Biochemist: The target is a winged helix-turn-helix transcriptional regulator from Streptomyces: MGTLGGVTTAENDPRAPFEQLADDLREQIRSGDIAPGQKLPSVRELTERLGFASATVQKALRVLRGEGWIFTTGRGSFAHDPESPYGGSAPPVTAEQFAELKDQLTALTERVRSLEQRLPEHSGT

The starting nanobody, numbered sequentially along its chain, is: QVQLQESGGGLVQAGGSLRLSCAASGSNFSRSAMGWYRQAPGKQREFVAISLINAIRYAGSVKGRFTISRDNAKNTVYLQMNSLEPEDTAVYYCNVQHSLRQYWGQGTQVTVSA

Here is the predicted structure of the unmutated complex.
């Protein structure tokens, strides 16, 4: 049964269900309705909320992950803007990577302070 | 201050039809998922139908009998319920999902008599 007046129905939608869900989530991220870094609902929540089978949800998330619209950690899936000015389509640093960089920066900072204290001619006269 | 106002519930004989409406206000929901859930006495709330931006989904038990539609200019979602059965008796709730938040209406009673 075709759509009259441009309204899409389940009967005349040419897309596979996983494409329907992926397109919907991608548009929400592209538009900013789902902000970068925002946690997406789980597979179970999406299945229950939106009437898609679990395998369909998993496939849609796999597509979005491959496109860079989400990234996944041990804590879940999170929205990502592949056009981000801070890294394009690169995934964000993990909390462990951030902690490691912070430790390295702290150590480097202390080395610089120590070296500056050993340069009396730099301090003055 | 998101508000959802359902209407169109009532009593109908088996085989009859009803059309539910839910008007949303307090934000622009043109890109939101809008849909319907129902809860019969003593049962858990169950999914009925939802309209995504570019997709429509139905529960298997209502497919072919119920039709969801939306009017984005009015921020309104509709549920046309045809060939109603006594098993469709429930409180029907409007649901809007925007920015991953959920909003629920107060519910409208649908009663289908044998």
């Amino acid at each position: 049964m075709g759509t009259l007046g441009g309204v899409t129905t389940a009967e005349n939608d040419p897309r596979a269900p996983f494409e329907q869900l992926a397109d919907d989530l991608r548009e929400q991220i592209r538009s900013g309705d789902i902000a970068p870094g925002q946690k997406l609902p789980s597979v179970r929540e999406l299945t229950e909320r939106l009437g898609f089978a679990s395998a369909t949800v998993q496939k849609a998330l796999r597509v979005l992950r491959g496109e860079g619209w989400i990234f996944t950690t041990g804590r879940g899936s999170f929205a990502h803007d592949p056009e981000s000015p801070y890294g394009g389509s690169a995934p964000p640093v993990t909390a462990e990577q951030f902690a490691e960089l912070k430790d390295q920066l702290t150590a480097l900072t202390e080395r610089v302070r120590s070296l500056e204290q050993r340069l009396p001619e730099h301090s003055g006269t | 201050q998101v508000q959802l106002q359902e209407s169109g519930g009532g009593l109908v004989q088996a085989g009859g039809s009803l059309r539910l409406s839910c008007a949303a206000s307090g934000s622009n929901f043109s890109r939101s998922a809008m849909g319907w859930y129902r809860q019969a006495p003593g049962k858990q709330r169950e999914f009925v139908a939802i309209s995504l931006i570019n997709a429509i989904r139905y529960a298997g038990s209502v497919k072919g009998r119920f039709t969801i539609s939306r009017d984005n200019a009015k921020n309104t979602v509709y549920l046309q319920m045809n060939s109603l059965e006594p098993e469709d008796t429930a409180v029907y709730y409007c649901n809007v999902q925007h920015s991953l938040r959920q909003y629920w209406g107060q519910g409208t009673q649908v009663t289908v008599s044998a």

Structural biologist: All structures and binding effects here come from computational prediction, not measurement.

Biochemist: The first round combines R57F in CDR2 with S99Y in CDR3. Is that better, worse or a tie?

Structural biologist: Far worse, by prediction. Binder R57 originally hydrogen-bonds to the backbone of target G51 and rests against target F52, while binder S99 bonds to target D33 and Q38. With both replaced by aromatics, no reliable pose emerges, and neither substitution can be blamed alone.

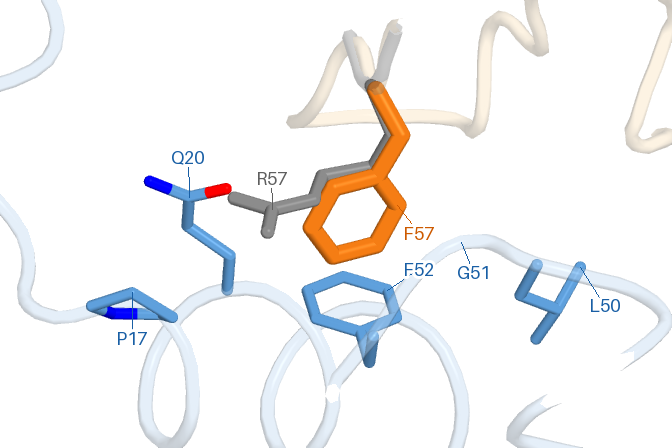
R57F overlaid on the earlier pose near target G51 and F52, with the old side chain gray, the new one orange and target residues blue. Throughout, dashed lines are the polar contacts of just the one model drawn; the text counts only contacts that most of the models share.

Biochemist: Do N54H in CDR2 and H98K in CDR3 make the association less stable?

Structural biologist: No, it is predicted to become more stable, and both are kept. Binder H54 preserves the backbone hydrogen bond to target R15. Binder K98 grazes target D33, where histidine had no consistent contact. Charge attraction may help, but the two effects cannot be separated.

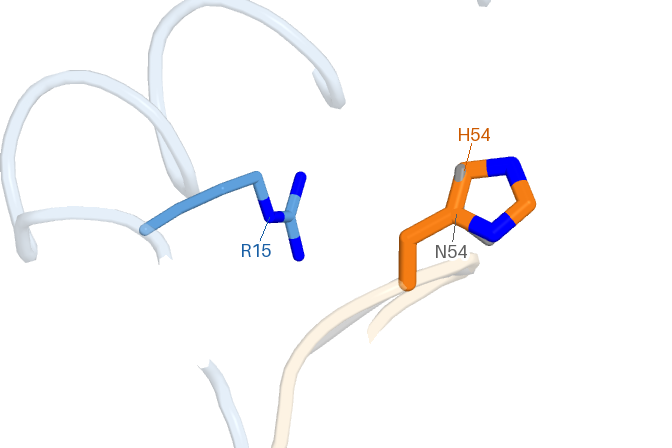
N54H beside target R15.

Biochemist: What consequence does L100N in CDR3 have for binding?

Structural biologist: Predicted binding becomes weaker. The leucine nestles against target I34, Q38 and P41, and its backbone bonds to target R49. Asparagine retains only P41 of these and adds a bond to the target's K39 backbone. That probably fails to repay the lost hydrophobic packing.

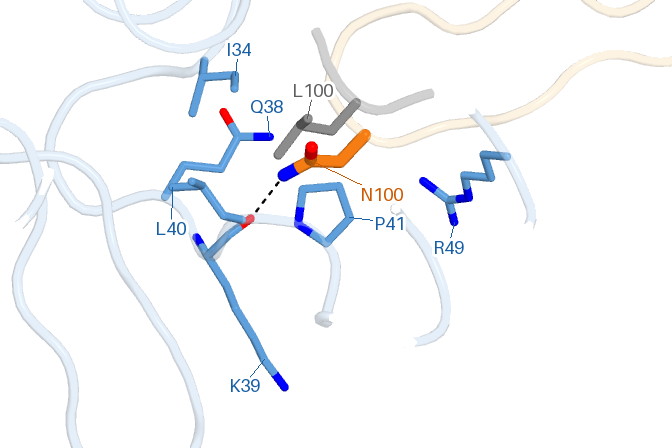
L100N among target I34, Q38, K39 and P41.

Biochemist: What does R57L do to affinity?

Structural biologist: It sharply lowers the predicted affinity, leaving no trustworthy pose. Arginine lies along target L50, G51 and F52 and bonds to the G51 backbone. Leucine's side chain cannot hydrogen-bond, which suggests that nonpolar packing alone is insufficient here.

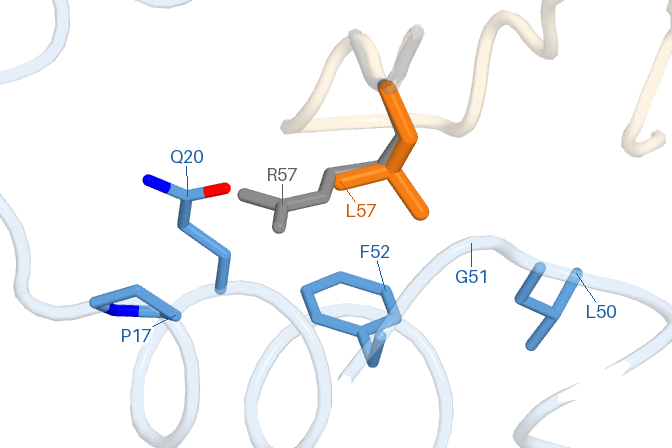
R57L overlaid on the earlier pose near target L50, G51 and F52.

Biochemist: With A33H in CDR1 and A55S in CDR2, does the binder gain or lose affinity?

Structural biologist: It gains predicted affinity, and both carry forward. Binder A33 had no stable contact, whereas histidine reaches target D24 and L50 and hydrogen-bonds to D24 and Q28. Binder S55 stays against target Q20 and adds a bond to target D13. Meanwhile, binder H54 trades target R15 for D23 and E27. Either substitution could account for the gain.

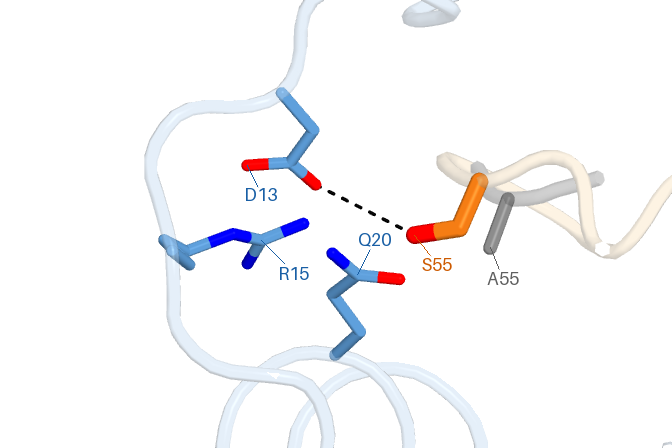
A55S near target D13, R15 and Q20.

Biochemist: Does I56A in CDR2 do anything to binding at all?

Structural biologist: Yes, it greatly weakens predicted binding. Isoleucine only brushes target T9 and E11, and alanine only brushes A10, E11 and Q20. Binder S55 loses its bond to target D13, but other contacts appear, so the contacts hardly explain such a drop. Isoleucine may support the loop's shape.

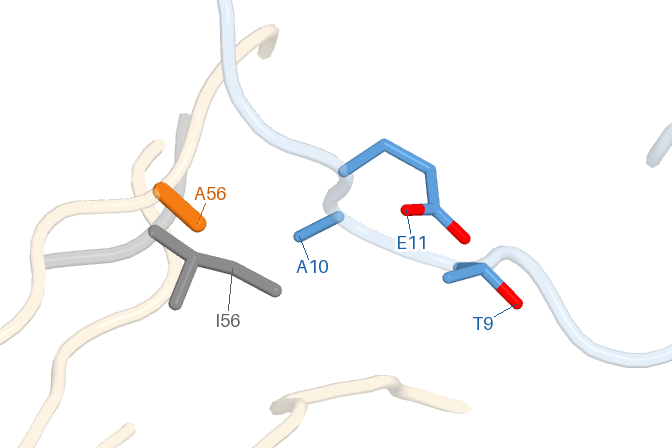
I56A near target T9, A10 and E11.

Biochemist: How would you tag Q97I in CDR3: better, worse or a tie?

Structural biologist: Worse, in the prediction. Glutamine sits at the fringe of target R49 and L50, while isoleucine settles against R49. That closer contact leaves the decline unexplained, though a polar side chain may better suit the charged neighbor.

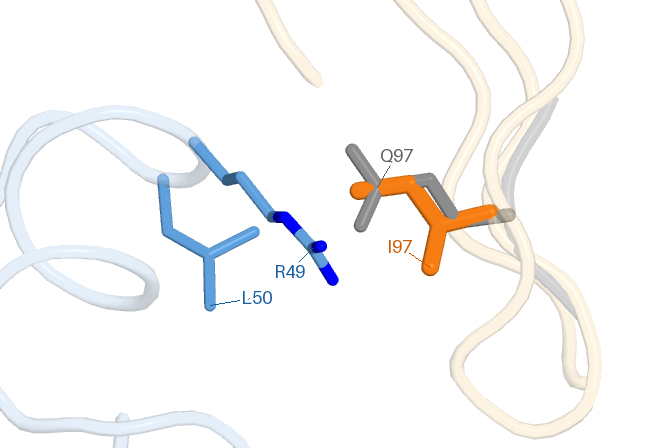
Q97I beside target R49 and L50.

Biochemist: Do L52F and S55G, both in CDR2, destabilize the association?

Structural biologist: Yes, it is predicted to be much less stable, with no dependable pose. Binder L52 fits against target D24 and F52, and binder S55 bonds to target D13. The ring may crowd the interface, and glycine removes a hydroxyl and may loosen the loop. Their shares are unknown.

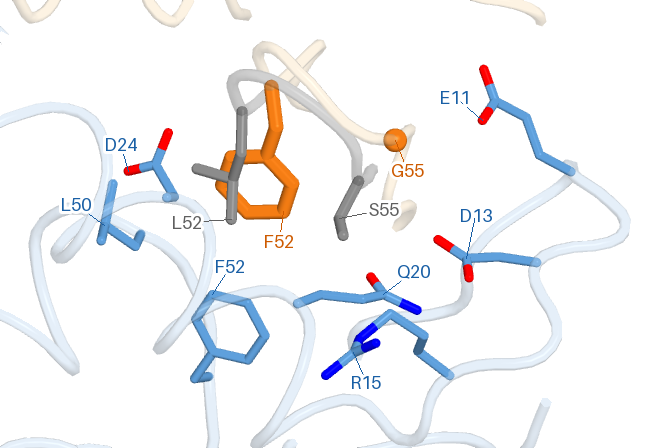
L52F and S55G near target D13, Q20, D24 and F52.

Biochemist: What follows for binding from R57W?

Structural biologist: Modelled binding becomes much weaker. Tryptophan keeps arginine's contact with target F52 and reaches target P17, but the hydrogen bond to the G51 backbone disappears. Extra hydrophobic surface seems a poor replacement for it.

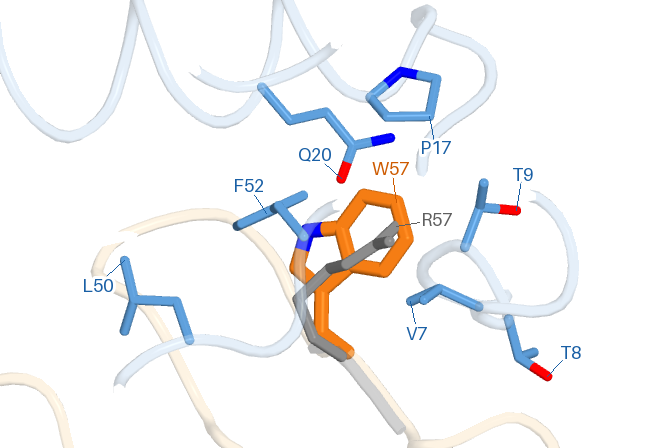
R57W near target P17 and F52.

Biochemist: What do H54T and R57T together do to affinity?

Structural biologist: They lower the computed affinity. Binder T54 bonds to target R15, giving up histidine's contacts with target D23 and E27. Binder T57 still touches target F52 but bonds to the backbone of L50 instead of G51. Either exchange could be costly, as could the lost bond between binder S55 and target D13.

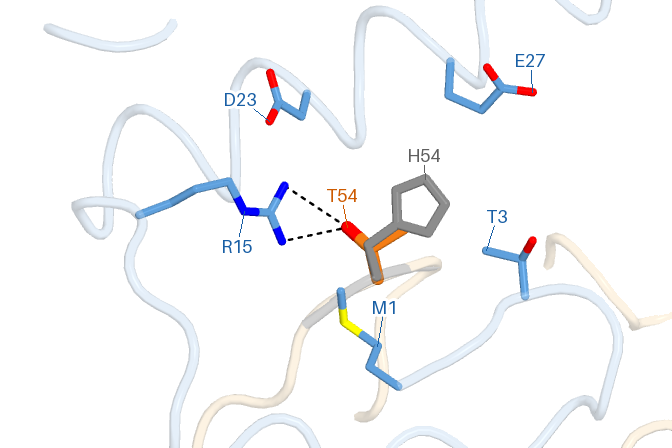
H54T near target R15, D23 and E27.

Biochemist: Does pairing S55G with I56L gain or lose affinity against the best design so far?

Structural biologist: It loses a great deal of predicted affinity. Glycine gives up serine's bond to target D13 and its packing on Q20. Leucine skims target Q20 where isoleucine skimmed T9 and E11. Binder L52 and H54 also lose contacts with target D24 and D23, respectively, so the pair appears to reposition CDR2.

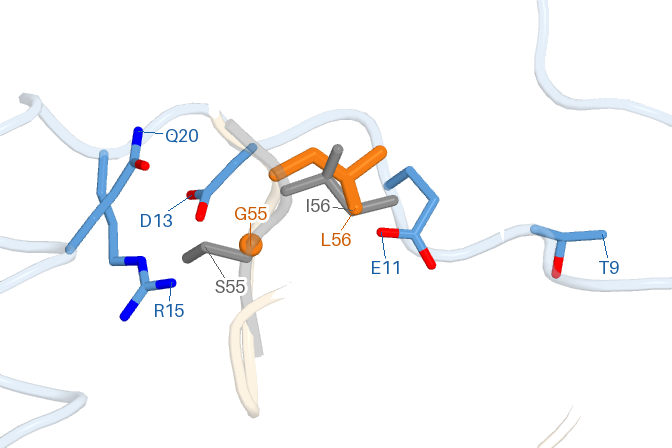
S55G and I56L near target T9, E11, D13 and Q20.

Biochemist: Does R57N affect binding at all?

Structural biologist: Yes, it strengthens predicted binding and joins the best design so far. Arginine bonded to the backbone of target G51, whereas asparagine bonds to both L50 and G51 and still meets target F52. Its compact amide seems well matched to this exposed backbone, even though binder S55 lets go of target D13.

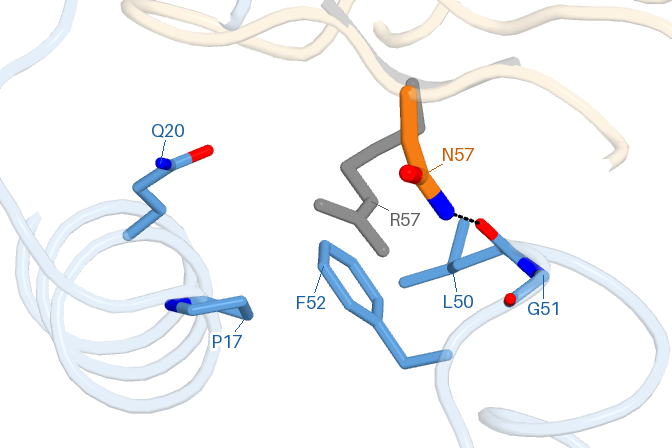
R57N beside target L50, G51 and F52.

Biochemist: Is S55V with N95F, in CDR3, better, worse or a tie?

Structural biologist: Far worse by prediction, with no credible pose. Binder S55 now bonds to target R15 and lies against Q20, and binder N95 bonds to target R49. Both replacements put nonpolar side chains opposite arginines, a plausible problem that I cannot pin on either alone.

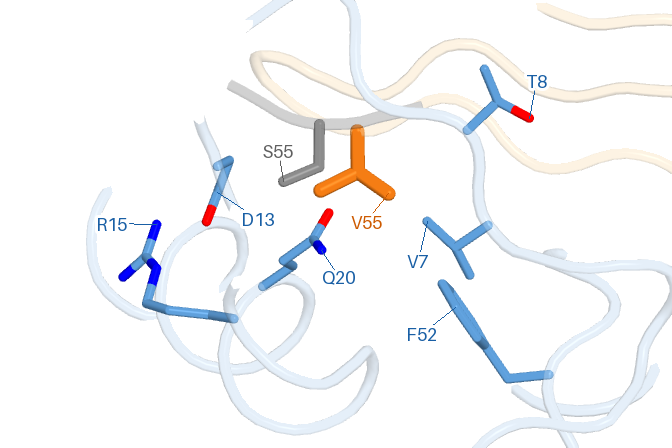
S55V near target D13, R15 and Q20.

Biochemist: Do I56T and N57S make the association less stable?

Structural biologist: Yes, its predicted stability falls. Binder T56 rests on target A10, replacing isoleucine's glancing contacts. Binder S57 keeps the bond to target L50 and the contact with target F52 but loses the bond to G51. That fits a role for G51, though the threonine may also contribute.

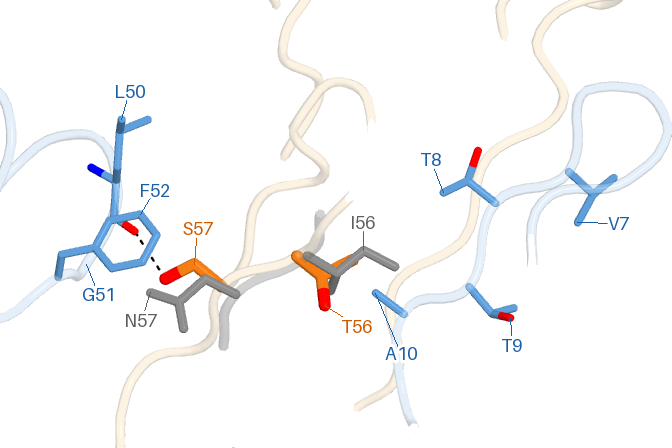
I56T and N57S near target A10, L50, G51 and F52.

Biochemist: What consequence does I56N have on its own?

Structural biologist: Binding is expected to become weaker. Isoleucine lightly touches target T8, T9, A10 and Q20, while asparagine leans on A10. Binder S99 even gains a bond to target D33, so the contacts offer no clear explanation. Isoleucine's branched, nonpolar shape may matter within the binder itself.

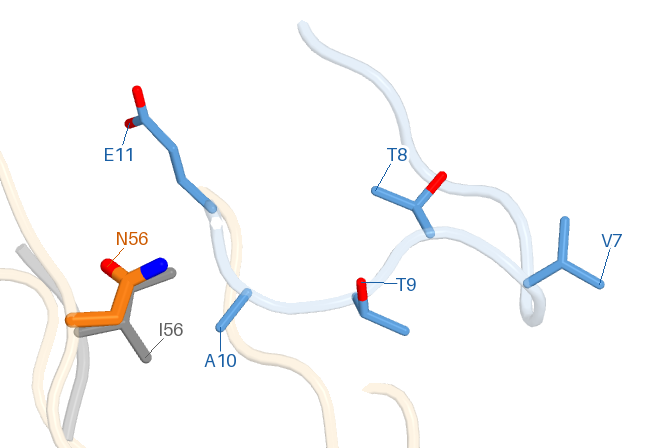
I56N near target T8, T9 and A10.

Biochemist: What does L52M do to affinity?

Structural biologist: Nothing meaningful; predicted affinity holds steady, so leucine stays. Both side chains contact target D24, L50 and F52, suggesting that flexible methionine fills much the same space.

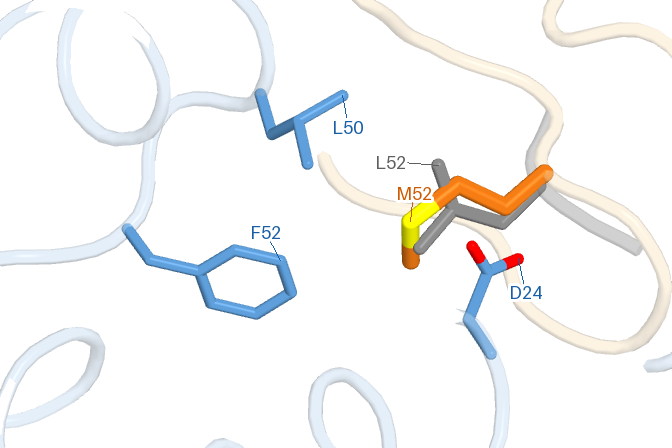
L52M against target D24, L50 and F52.

Biochemist: Does H33F gain or lose affinity against the best design so far?

Structural biologist: It gains predicted affinity and is kept. Phenylalanine gives up histidine's hydrogen bonds to target D24 and Q28 but packs against target D24, L25, Q28 and L50. With two leucines there, the site appears to value a hydrophobic ring above those bonds. Nearby, binder R31 gains a backbone bond to target Q28.

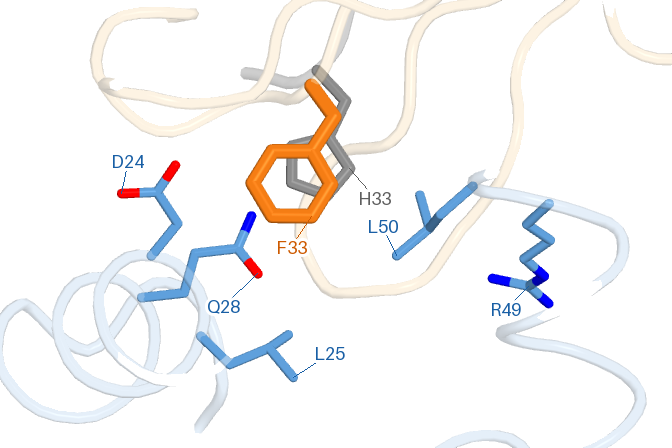
H33F among target D24, L25, Q28 and L50.

Biochemist: Which design comes out best overall?

Structural biologist: The one carrying A33F, N54H, A55S, R57N and H98K. It is predicted to bind far better than the start, with a confidently modelled interface: QVQLQESGGGLVQAGGSLRLSCAASGSNFSRSFMGWYRQAPGKQREFVAISLIHSINYAGSVKGRFTISRDNAKNTVYLQMNSLEPEDTAVYYCNVQKSLRQYWGQGTQVTVSA

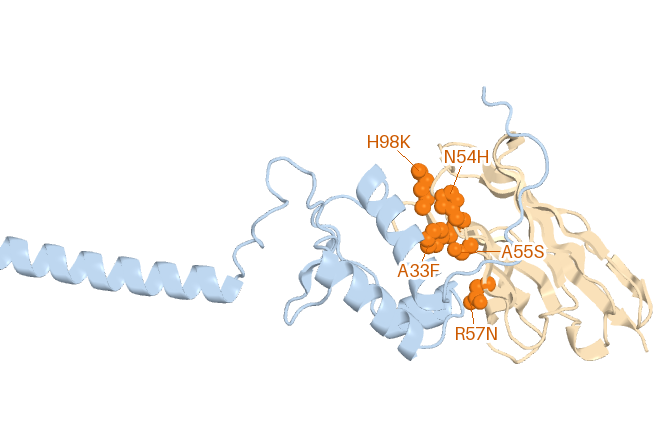
The final complex, with the target pale blue, the binder pale orange and side chains that differ from the start as orange spheres.

Biochemist: So what does this target want from a binder?

Structural biologist: The predictions favor hydrophobic packing bordered by well-placed polar groups. Binder position 33 favors an aromatic ring against target L25 and L50. Position 52 accepts leucine or methionine against target D24 and F52, and position 100 prefers leucine to asparagine against target I34 and P41. Framework residues Y37 and F47 add contacts along target R49 to G51.

On the polar side, binder position 57 favors asparagine, bonding to the target's L50 and G51 backbone. Binder H54 and S55 engage target R15, D24 and E27 between them, and binder K98 forms a salt bridge with target D33, although none of those three substitutions is tested alone.

The predictions argue against large hydrophobic residues at binder position 57, isoleucine at 97, and replacing I56, despite its modest contacts. Variants putting glycine or valine at 55 also fare badly, though always alongside another substitution.